# Editing a nanobody against a DUF5615 domain-containing protein

The surface covered by the starting nanobody centred on a strand near the C-terminus of its target, a bacterial DUF5615 domain-containing protein. This strand offered exposed backbone, a phenylalanine and a glutamate, with helices and loops on either side.

Target sequence: MKIYADENIERSIVEGLRRRRIEVISARELGYHGKSDEFHIKKASELKAVILTHDVDFIKMAQEAKANHCGIIFSHPKNVTIGQCIRDVELIVSILTDEDMQNHIEFL

Starting nanobody: QVQLQESGGGLVQPGGSLRLSCAASGSTFSSYQVGWYRQPPGKQREWVATISRIGRAYYADSVKGRFAISRDNAKNTVYLQMNDLKPEDTAVYYCNAKRFGVQSWGQGTQVTVSS

Modelled complex:
């Protein structure tokens, strides 16, 4: 399972996941700052990656009729600490398949 | 497979309150994340609120501070308390339960906010 971390995901989360041998593609590292949420959804779908985001607008776009995605993991920083986010994503990767994540939104 | 039944919809004046319920049968809610969605007349369905499996609540910006989602796992029920209702809150409200690539939808309950 690949993770596409949007530009707002903390560097420490990206690095923490990589230390756990999880493949993480960082929008920030690719220079995608300022791109639309539609851009990020399309890019993650092309990469067959699950989106990790703090941005509720991804949920709104996933609600659109016939919108397909490879999965979204949503975490609000006020509700979930950096360390808990890393552990929860690691658990999700360990127990869910790419098929399980298709068109699924996991709220941390 | 969980089956969902919404209730508590109705007609209310602006500024009023309603409490929606989503009752589960056939399985327990404790392993599901549960959300409320709404479909306004002539518009696409939109997310309203979600309660995670561990009880963390999340809200769309349009309802923050006015709506509160809660769960009672002993009763297999999730609630949406809707306060300070506005005409734009008029919609069919749907409950959705999701677990690991499995989801179920209720049939919906109508909420109408009109003077």
């Amino acid at each position: 399972m690949k993770i596409y971390a949007d530009e707002n995901i903390e560097r420490s989360i990206v690095e923490g996941l990589r230390r756990r041998r999880i493949e993480v593609i960082s929008a920030r590292e690719l220079g995608y700052h300022g791109k639309s949420d539609e851009f990020h959804i399309k890019k993650a779908s092309e990469l067959k990656a699950v989106i990790l985001t703090h941005d509720v607008d991804f949920i709104k776009m996933a609600q659109e009729a016939k919108a397909n995605h490879c999965g979204i993991i949503f975490s609000h920083p006020k509700n979930v600490t950096i360390g808990q986010c890393i552990r929860d994503v690691e658990l999700i990767v360990s127990i869910l398949t790419d098929e399980d994540m298709q068109n699924h939104i996991e709220f941390l | 497979q969980v089956q969902l039944q919404e209730s508590g919809g109705g007609l209310v004046q602006p500024g009023g309150s309603l409490r929606l319920s989503c009752a589960a049968s056939g399985s327990t809610f404790s392993s599901y994340q549960v959300g409320w969605y709404r479909q306004p007349p002539g518009k696409q369905r939109e997310w309203v609120a979600t309660i995670s499996r561990i009880g963390r609540a999340y809200y769309a910006d349009s309802v923050k501070g006015r709506f509160a989602i809660s769960r009672d796992n002993a009763k297999n029920t999730v609630y949406l308390q809707m306060n300070d209702l506005k005409p734009e809150d008029t919609a069919v409200y749907y409950c959705n339960a999701k677990r690991f690539g499995v989801q179920s939808w209720g049939q919906g309950t109508q909420v109408t906010v009109s003077s």

Numbering runs sequentially along each chain and follows no antibody scheme. All structures and outcomes described here were predicted by computation and judged at the interface, rather than measured.

In the binder's CDR1 loop, Gln33 hydrogen-bonded to the backbone of target Ile105 and Phe107. In CDR2, Thr50 and Tyr58 lay against target Phe107, Arg53 formed a salt bridge with target Glu106, and Arg56 reached target Asn79. In CDR3, Lys98 met target His104, and Phe100 met target Ile95 and Leu96. Framework Trp47 covered target Val56, Ile59, Gln63 and Phe107.

## Design 1

With lysine in place of Gln33 and leucine in place of Thr50, predicted binding appeared diminished relative to the start. The variant could not be placed confidently on the target, so its contacts were unknown. Lysine cannot both donate and accept hydrogen bonds as glutamine can along the target strand, and leucine may have crowded target Phe107. Either edit could have been responsible.

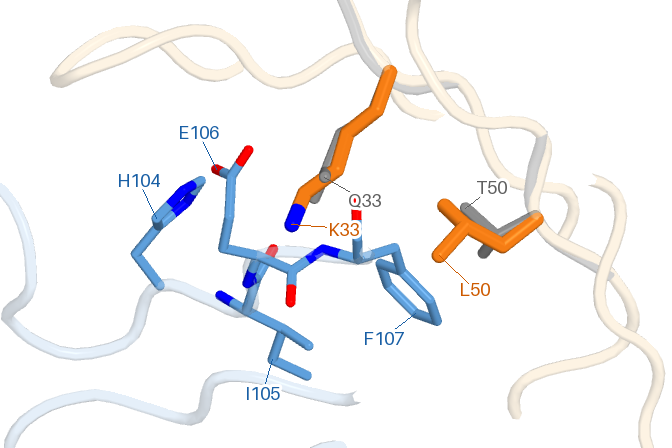
Lysine in place of Gln33 and leucine in place of Thr50, overlaid on the earlier pose, with old side chains gray, new ones orange and target His104 to Phe107 blue. Each close-up shows one of several predicted models, with close polar atoms joined by dashes; a bond that most other predictions lack is treated as absent in the text.

## Design 2

With serine in place of Thr50 and serine in place of Gly101, the target was predicted to be engaged less well than by the best design so far. No reliable complex emerged. Serine lacks the methyl group that Thr50 may have used against target Phe107. In CDR3, Gly101 had only grazed target Asp100 and His104, but adding a side chain could have restricted the loop.

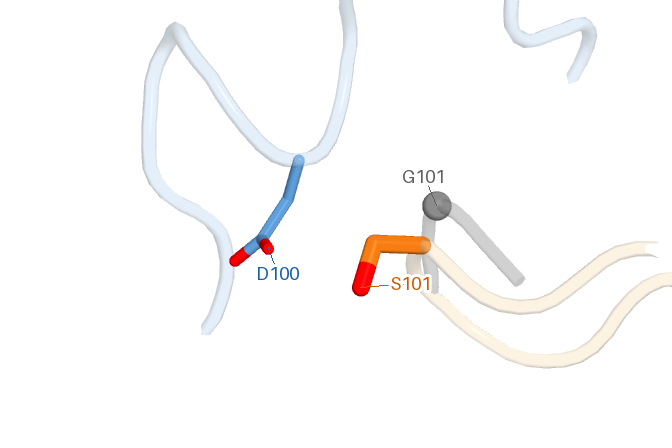
Serine in place of Gly101, overlaid on the earlier pose near target Asp100.

## Design 3

Against the best design so far, tyrosine in place of Thr50 and glutamine in place of Tyr58 were predicted to make a poorer binder. Tyr58 had rested against target Phe74, His76, Asn79, Phe107 and Leu108, and hydrogen-bonded to the Leu108 backbone. The new arrangement was uncertain, but a ring at binder position 50 apparently did not substitute for the one removed.

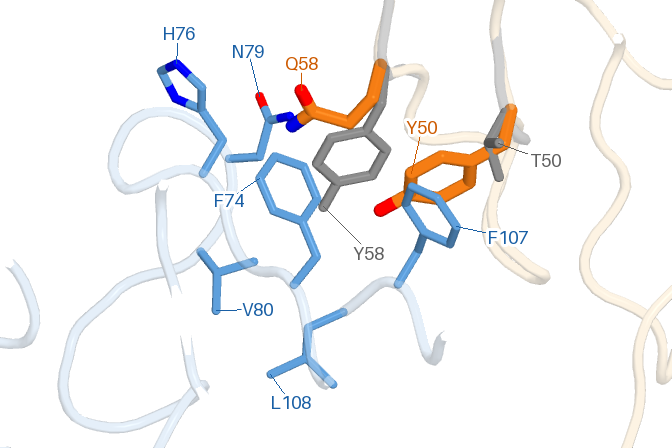
Tyrosine in place of Thr50 and glutamine in place of Tyr58, overlaid on the earlier pose near target Phe74, His76 and Phe107.

## Design 4

Isoleucine in place of Thr50 and glutamine in place of Tyr58 sent predicted binding down relative to the best design so far. Isoleucine keeps threonine's branched shape and might have suited target Phe107, which cast suspicion on the loss of the tyrosine ring. With paired edits and no dependable structure, the cause remained open.

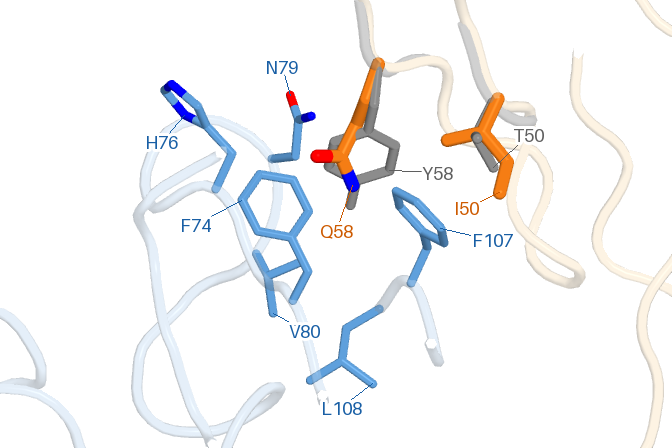
Isoleucine in place of Thr50 and glutamine in place of Tyr58, overlaid on the earlier pose near target Phe74, Phe107 and Leu108.

## Design 5

Carrying methionine in place of Ser52 and isoleucine in place of Phe100, the modelled complex appeared less stable than the best design so far. Its geometry was unresolved. Ser52 in CDR2 had sat at the edge of target Phe107 and Leu108, where a long methionine may have lacked room. Isoleucine kept the hydrophobic character that Phe100 had presented to target Ile95 and Leu96, but changed its shape.

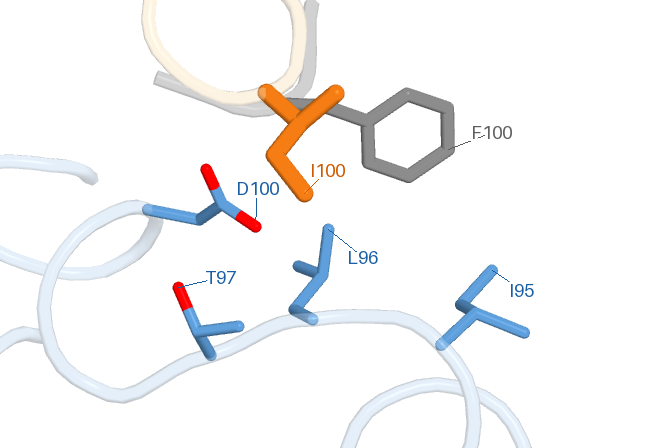
Isoleucine in place of Phe100, overlaid on the earlier pose near target Ile95 and Leu96.

## Design 6

The variant with leucine in place of Ala57 and arginine in place of Tyr58 behaved in prediction as a weaker binder than the best design so far. It found no convincing position on the target. Ala57 had only brushed target Asn79, whereas Tyr58 had occupied a largely aromatic and hydrophobic site, probably a poor setting for a flexible, charged arginine.

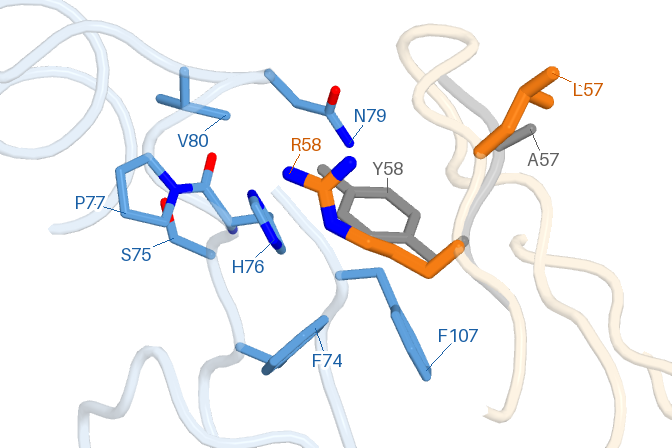
Leucine in place of Ala57 and arginine in place of Tyr58, overlaid on the earlier pose near target Phe74, His76 and Asn79.

## Design 7

In the presence of glutamate in place of Tyr58, computed binding appeared diminished relative to the best design so far. This single edit showed that the position mattered in its own right. Although glutamate's contacts could not be established, it probably gave up the ring's packing against target Phe74 and Phe107 while bringing a charge that is costly to bury.

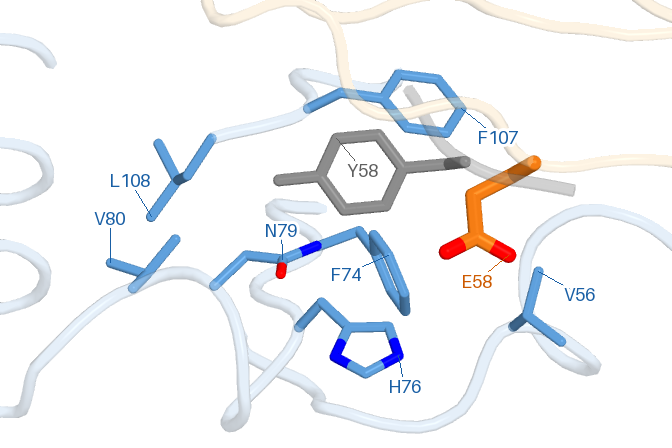
Glutamate in place of Tyr58, with target Phe74, His76, Phe107 and Leu108.

## Design 8

With histidine in place of Tyr59 and aspartate in place of Phe100, the target was expected to be held less well than by the best design so far. No trustworthy placement was obtained. Binder Tyr59, in CDR2, had made only marginal contact with target Val56. Aspartate would have brought a negative charge to hydrophobic target Ile95 and Leu96, a plausible cause that was not tested alone.

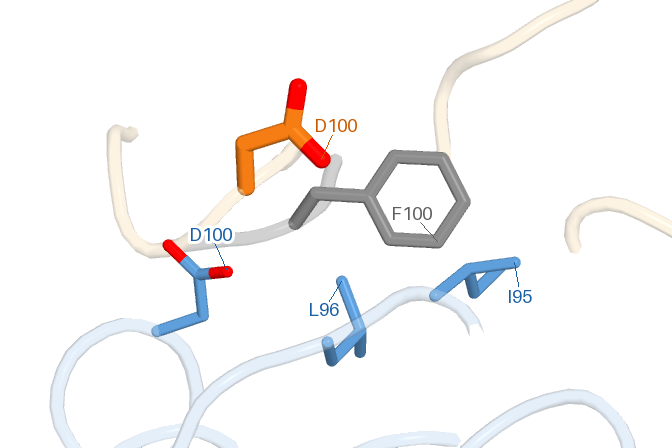
Aspartate in place of Phe100, with target Ile95, Leu96 and Asp100.

## Design 9

Against the best design so far, threonine in place of Phe100 and phenylalanine in place of Gly101 were predicted to weaken binding. Together they moved the ring one step along CDR3 from its seat on target Ile95 and Leu96, and removed a flexible glycine. The loop may have changed shape, but the complex was too uncertain to tell.

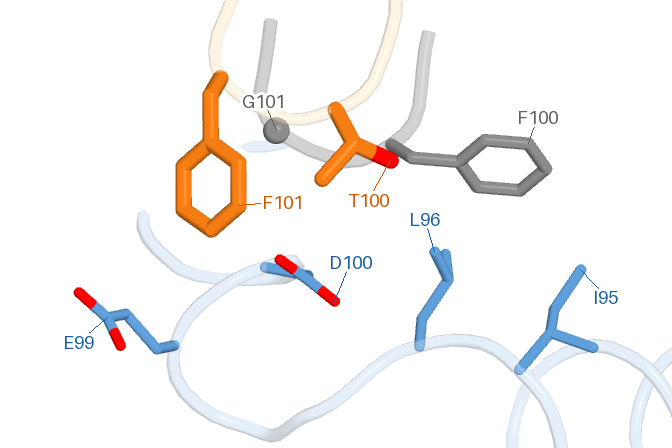
Threonine in place of Phe100 and phenylalanine in place of Gly101, with target Ile95, Leu96, Glu99 and Asp100.

## Design 10

Valine in place of Gln33 and methionine in place of Tyr58 brought computed binding below that of the best design so far. The new contacts could not be read with confidence. Neither new side chain could reproduce the old hydrogen bonds to the target backbone at Ile105, Phe107 and Leu108, suggesting that hydrophobic bulk alone was insufficient.

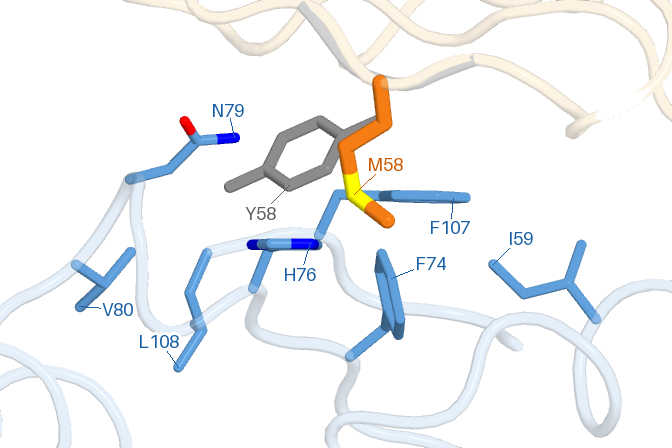
Methionine in place of Tyr58, overlaid on the earlier pose near target Phe74, Phe107 and Leu108.

## Design 11

Carrying glycine in place of Ala57, the modelled complex appeared about as stable as the best design so far. Glycine skimmed target Asn79 just as alanine had, so the methyl group seemed to contribute little. Elsewhere, binder Gln33 gained packing against target Glu106 without evident benefit. The edit was not kept.

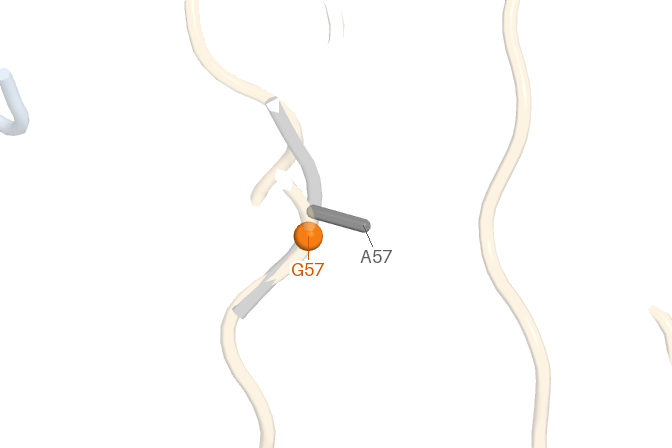
Glycine in place of Ala57, with no target residue near enough to be drawn.

## Design 12

The variant with phenylalanine in place of Thr50 and asparagine in place of Tyr58 was predicted to be a compromised binder beside the best design so far. Its bound position was unclear. Asparagine was probably too short to fill the tyrosine's site, and phenylalanine may have been too large for threonine's space next to target Phe107.

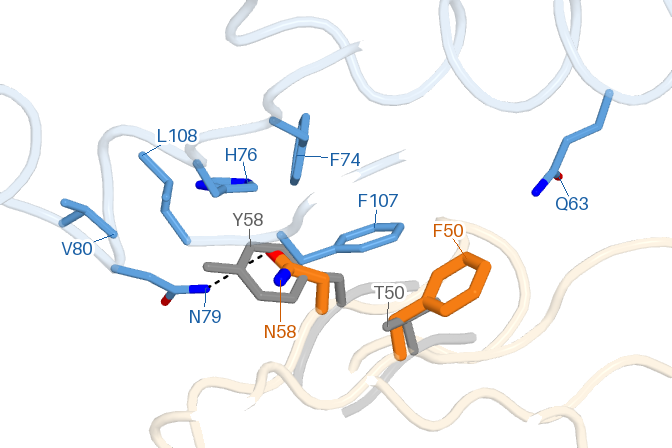
Phenylalanine in place of Thr50 and asparagine in place of Tyr58, with target Gln63, Phe74 and Phe107.

## Design 13

In the presence of proline in place of Ser52, predicted binding appeared diminished relative to the best design so far, which was still the starting nanobody. Serine had touched target Phe107 and Leu108 only lightly, and the variant gave no reliable structure, so contacts did not explain the loss. Proline restricts the backbone and removes its amide hydrogen, which may have distorted CDR2.

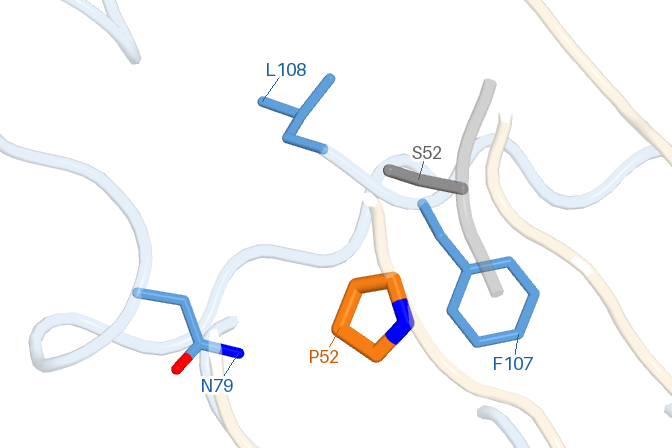
Proline in place of Ser52, with target Asn79, Phe107 and Leu108.

## Design 14

With asparagine in place of Arg56 and proline in place of Phe100, the target was predicted to be engaged better than by the best design so far. Arg56 had lain along target Asn79 and Val80, hydrogen-bonding to the Asn79 backbone. The shorter asparagine still touched Asn79 but bonded to the backbone of target Leu108.

In CDR3, proline kept contact with target Leu96, gave up Ile95, and met target Asp100 and His104. It may also have steadied the loop. The gain came despite binder Asp61 approaching the like charge of target Asp57. Neither edit could be credited alone, and both were carried forward.

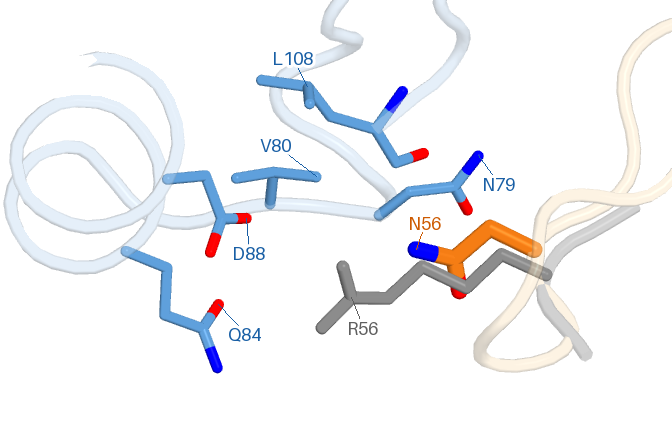
Asparagine in place of Arg56, with target Asn79, Val80 and Leu108.

## Design 15

Against the best design so far, serine in place of Thr28 and tryptophan in place of Lys98 were predicted to make a better binder. Position 28 in CDR1 had no lasting target contact before or after. Lys98 had by now only grazed target His104, whereas the broad tryptophan ring lay against both Leu96 and His104, and binder Pro100 lost its contact with that histidine. Tryptophan was the likelier contributor, though it was not tested separately. Both edits were kept.

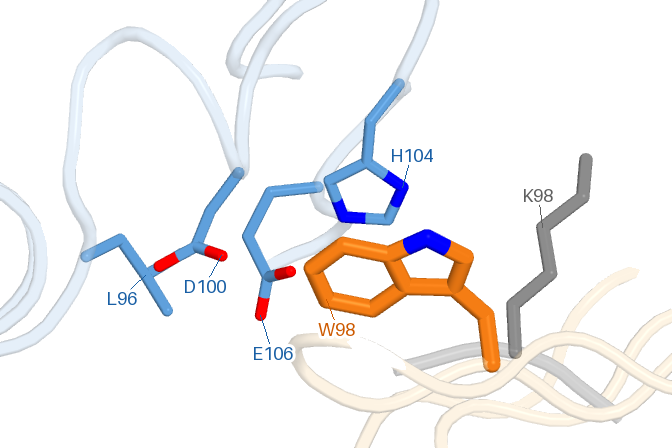
Tryptophan in place of Lys98, with target Leu96, Asp100, His104 and Glu106.

## Design 16

Phenylalanine in place of Ile54 sent predicted binding up relative to the best design so far. The isoleucine in CDR2 had made no consistent contact with the target. The longer aromatic side chain reached Asp88, Leu91 and Ile92 on a target helix, as well as target Leu108. Covering this mostly hydrophobic patch probably explained the gain, which belonged to this edit alone. It was carried forward.

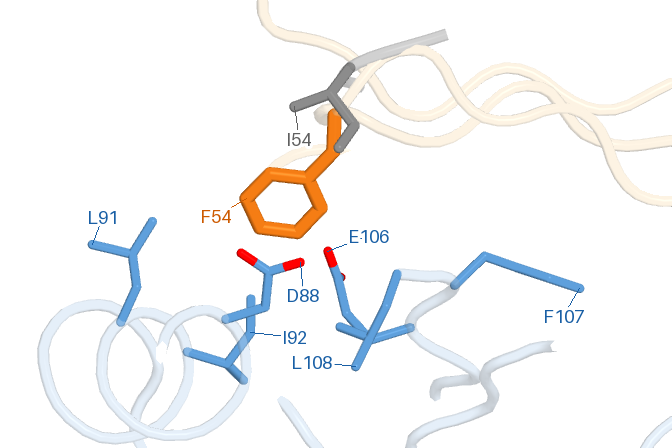
Phenylalanine in place of Ile54, with target Asp88, Leu91, Ile92 and Leu108.

## Design 17

Carrying leucine in place of Ala57, the modelled complex appeared about as stable as the best design so far. Ala57 now hydrogen-bonded to target Asn79 through its own backbone, and leucine did the same, consistent with the side chain mattering little. Binder Trp47 lost its packing against target Gln63 at no evident cost. The edit was not kept, but it pointed to arginine as the problem in design 6, albeit on a different background.

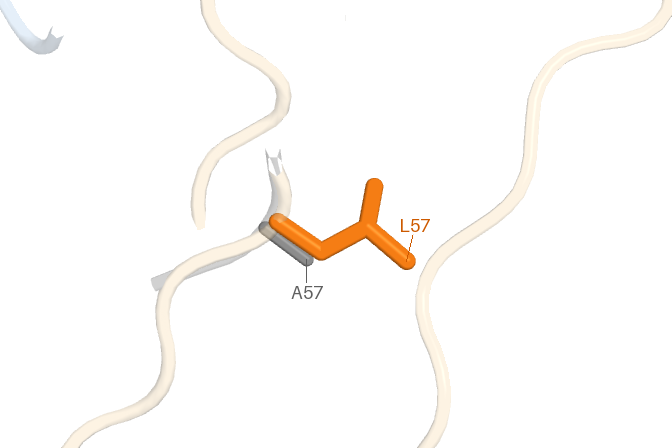
Leucine in place of Ala57, with no target residue near enough to be drawn.

## Design 18

The variant with aspartate in place of Thr50 and arginine in place of Tyr58 behaved in prediction as a far poorer binder than the best design so far. Both original residues had pressed on target Phe107, and Tyr58 had also met target Phe74, Ser75, His76 and Leu108. No credible complex was found, probably because charged groups were ill suited to this hydrophobic centre. The edits were discarded.

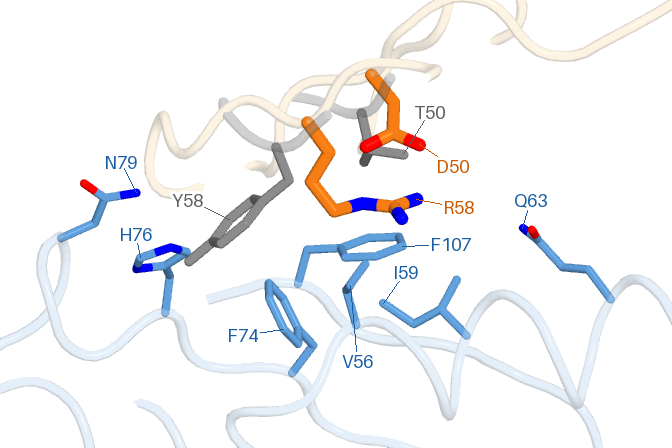
Aspartate in place of Thr50 and arginine in place of Tyr58, with target Ile59, Phe74, His76 and Phe107.

## What the target wants from a binder

Design 16 was the best overall, with a confidently modelled interface and far better predicted binding than the start. Its new residues were Ser28, Phe54, Asn56, Trp98 and Pro100.

Final nanobody: QVQLQESGGGLVQPGGSLRLSCAASGSSFSSYQVGWYRQPPGKQREWVATISRFGNAYYADSVKGRFAISRDNAKNTVYLQMNDLKPEDTAVYYCNAWRPGVQSWGQGTQVTVSS

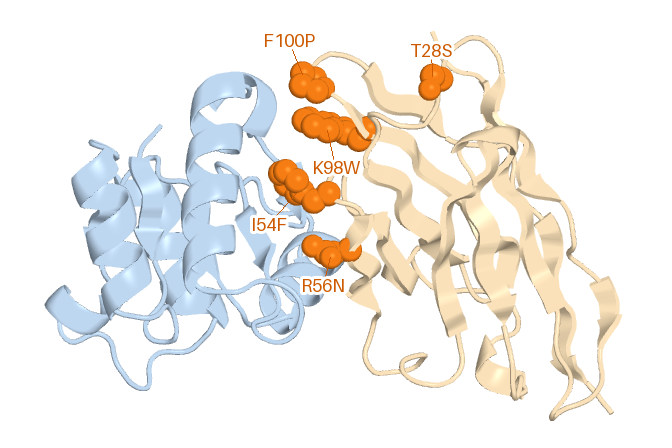
The whole final complex, with the target pale blue, the binder pale orange and side chains that differ from the start as orange spheres.

The predictions favored preserving the binder's core around target Phe107: tyrosine at 58 for its ring and hydrogen bond, and small, uncharged residues at 50 and 52. The final binder also kept Gln33 on the target strand's backbone, Trp47 on the neighbouring helix, and Arg53 paired with target Glu106. The evidence was firmest for Tyr58, since positions 33 and 50 changed only alongside other edits, and 47 and 53 were never varied.

Around that core, the predictions favored an aromatic ring at binder position 54 to reach target Leu91 and Ile92. On the evidence of paired edits, they also favored tryptophan at 98 and proline at 100 near target Leu96, and a short amide at 56 for the target Leu108 backbone. Binder position 57 tolerated both glycine and leucine. The changes to avoid were replacing Tyr58, bringing charge or extra bulk to position 50, and putting proline at 52.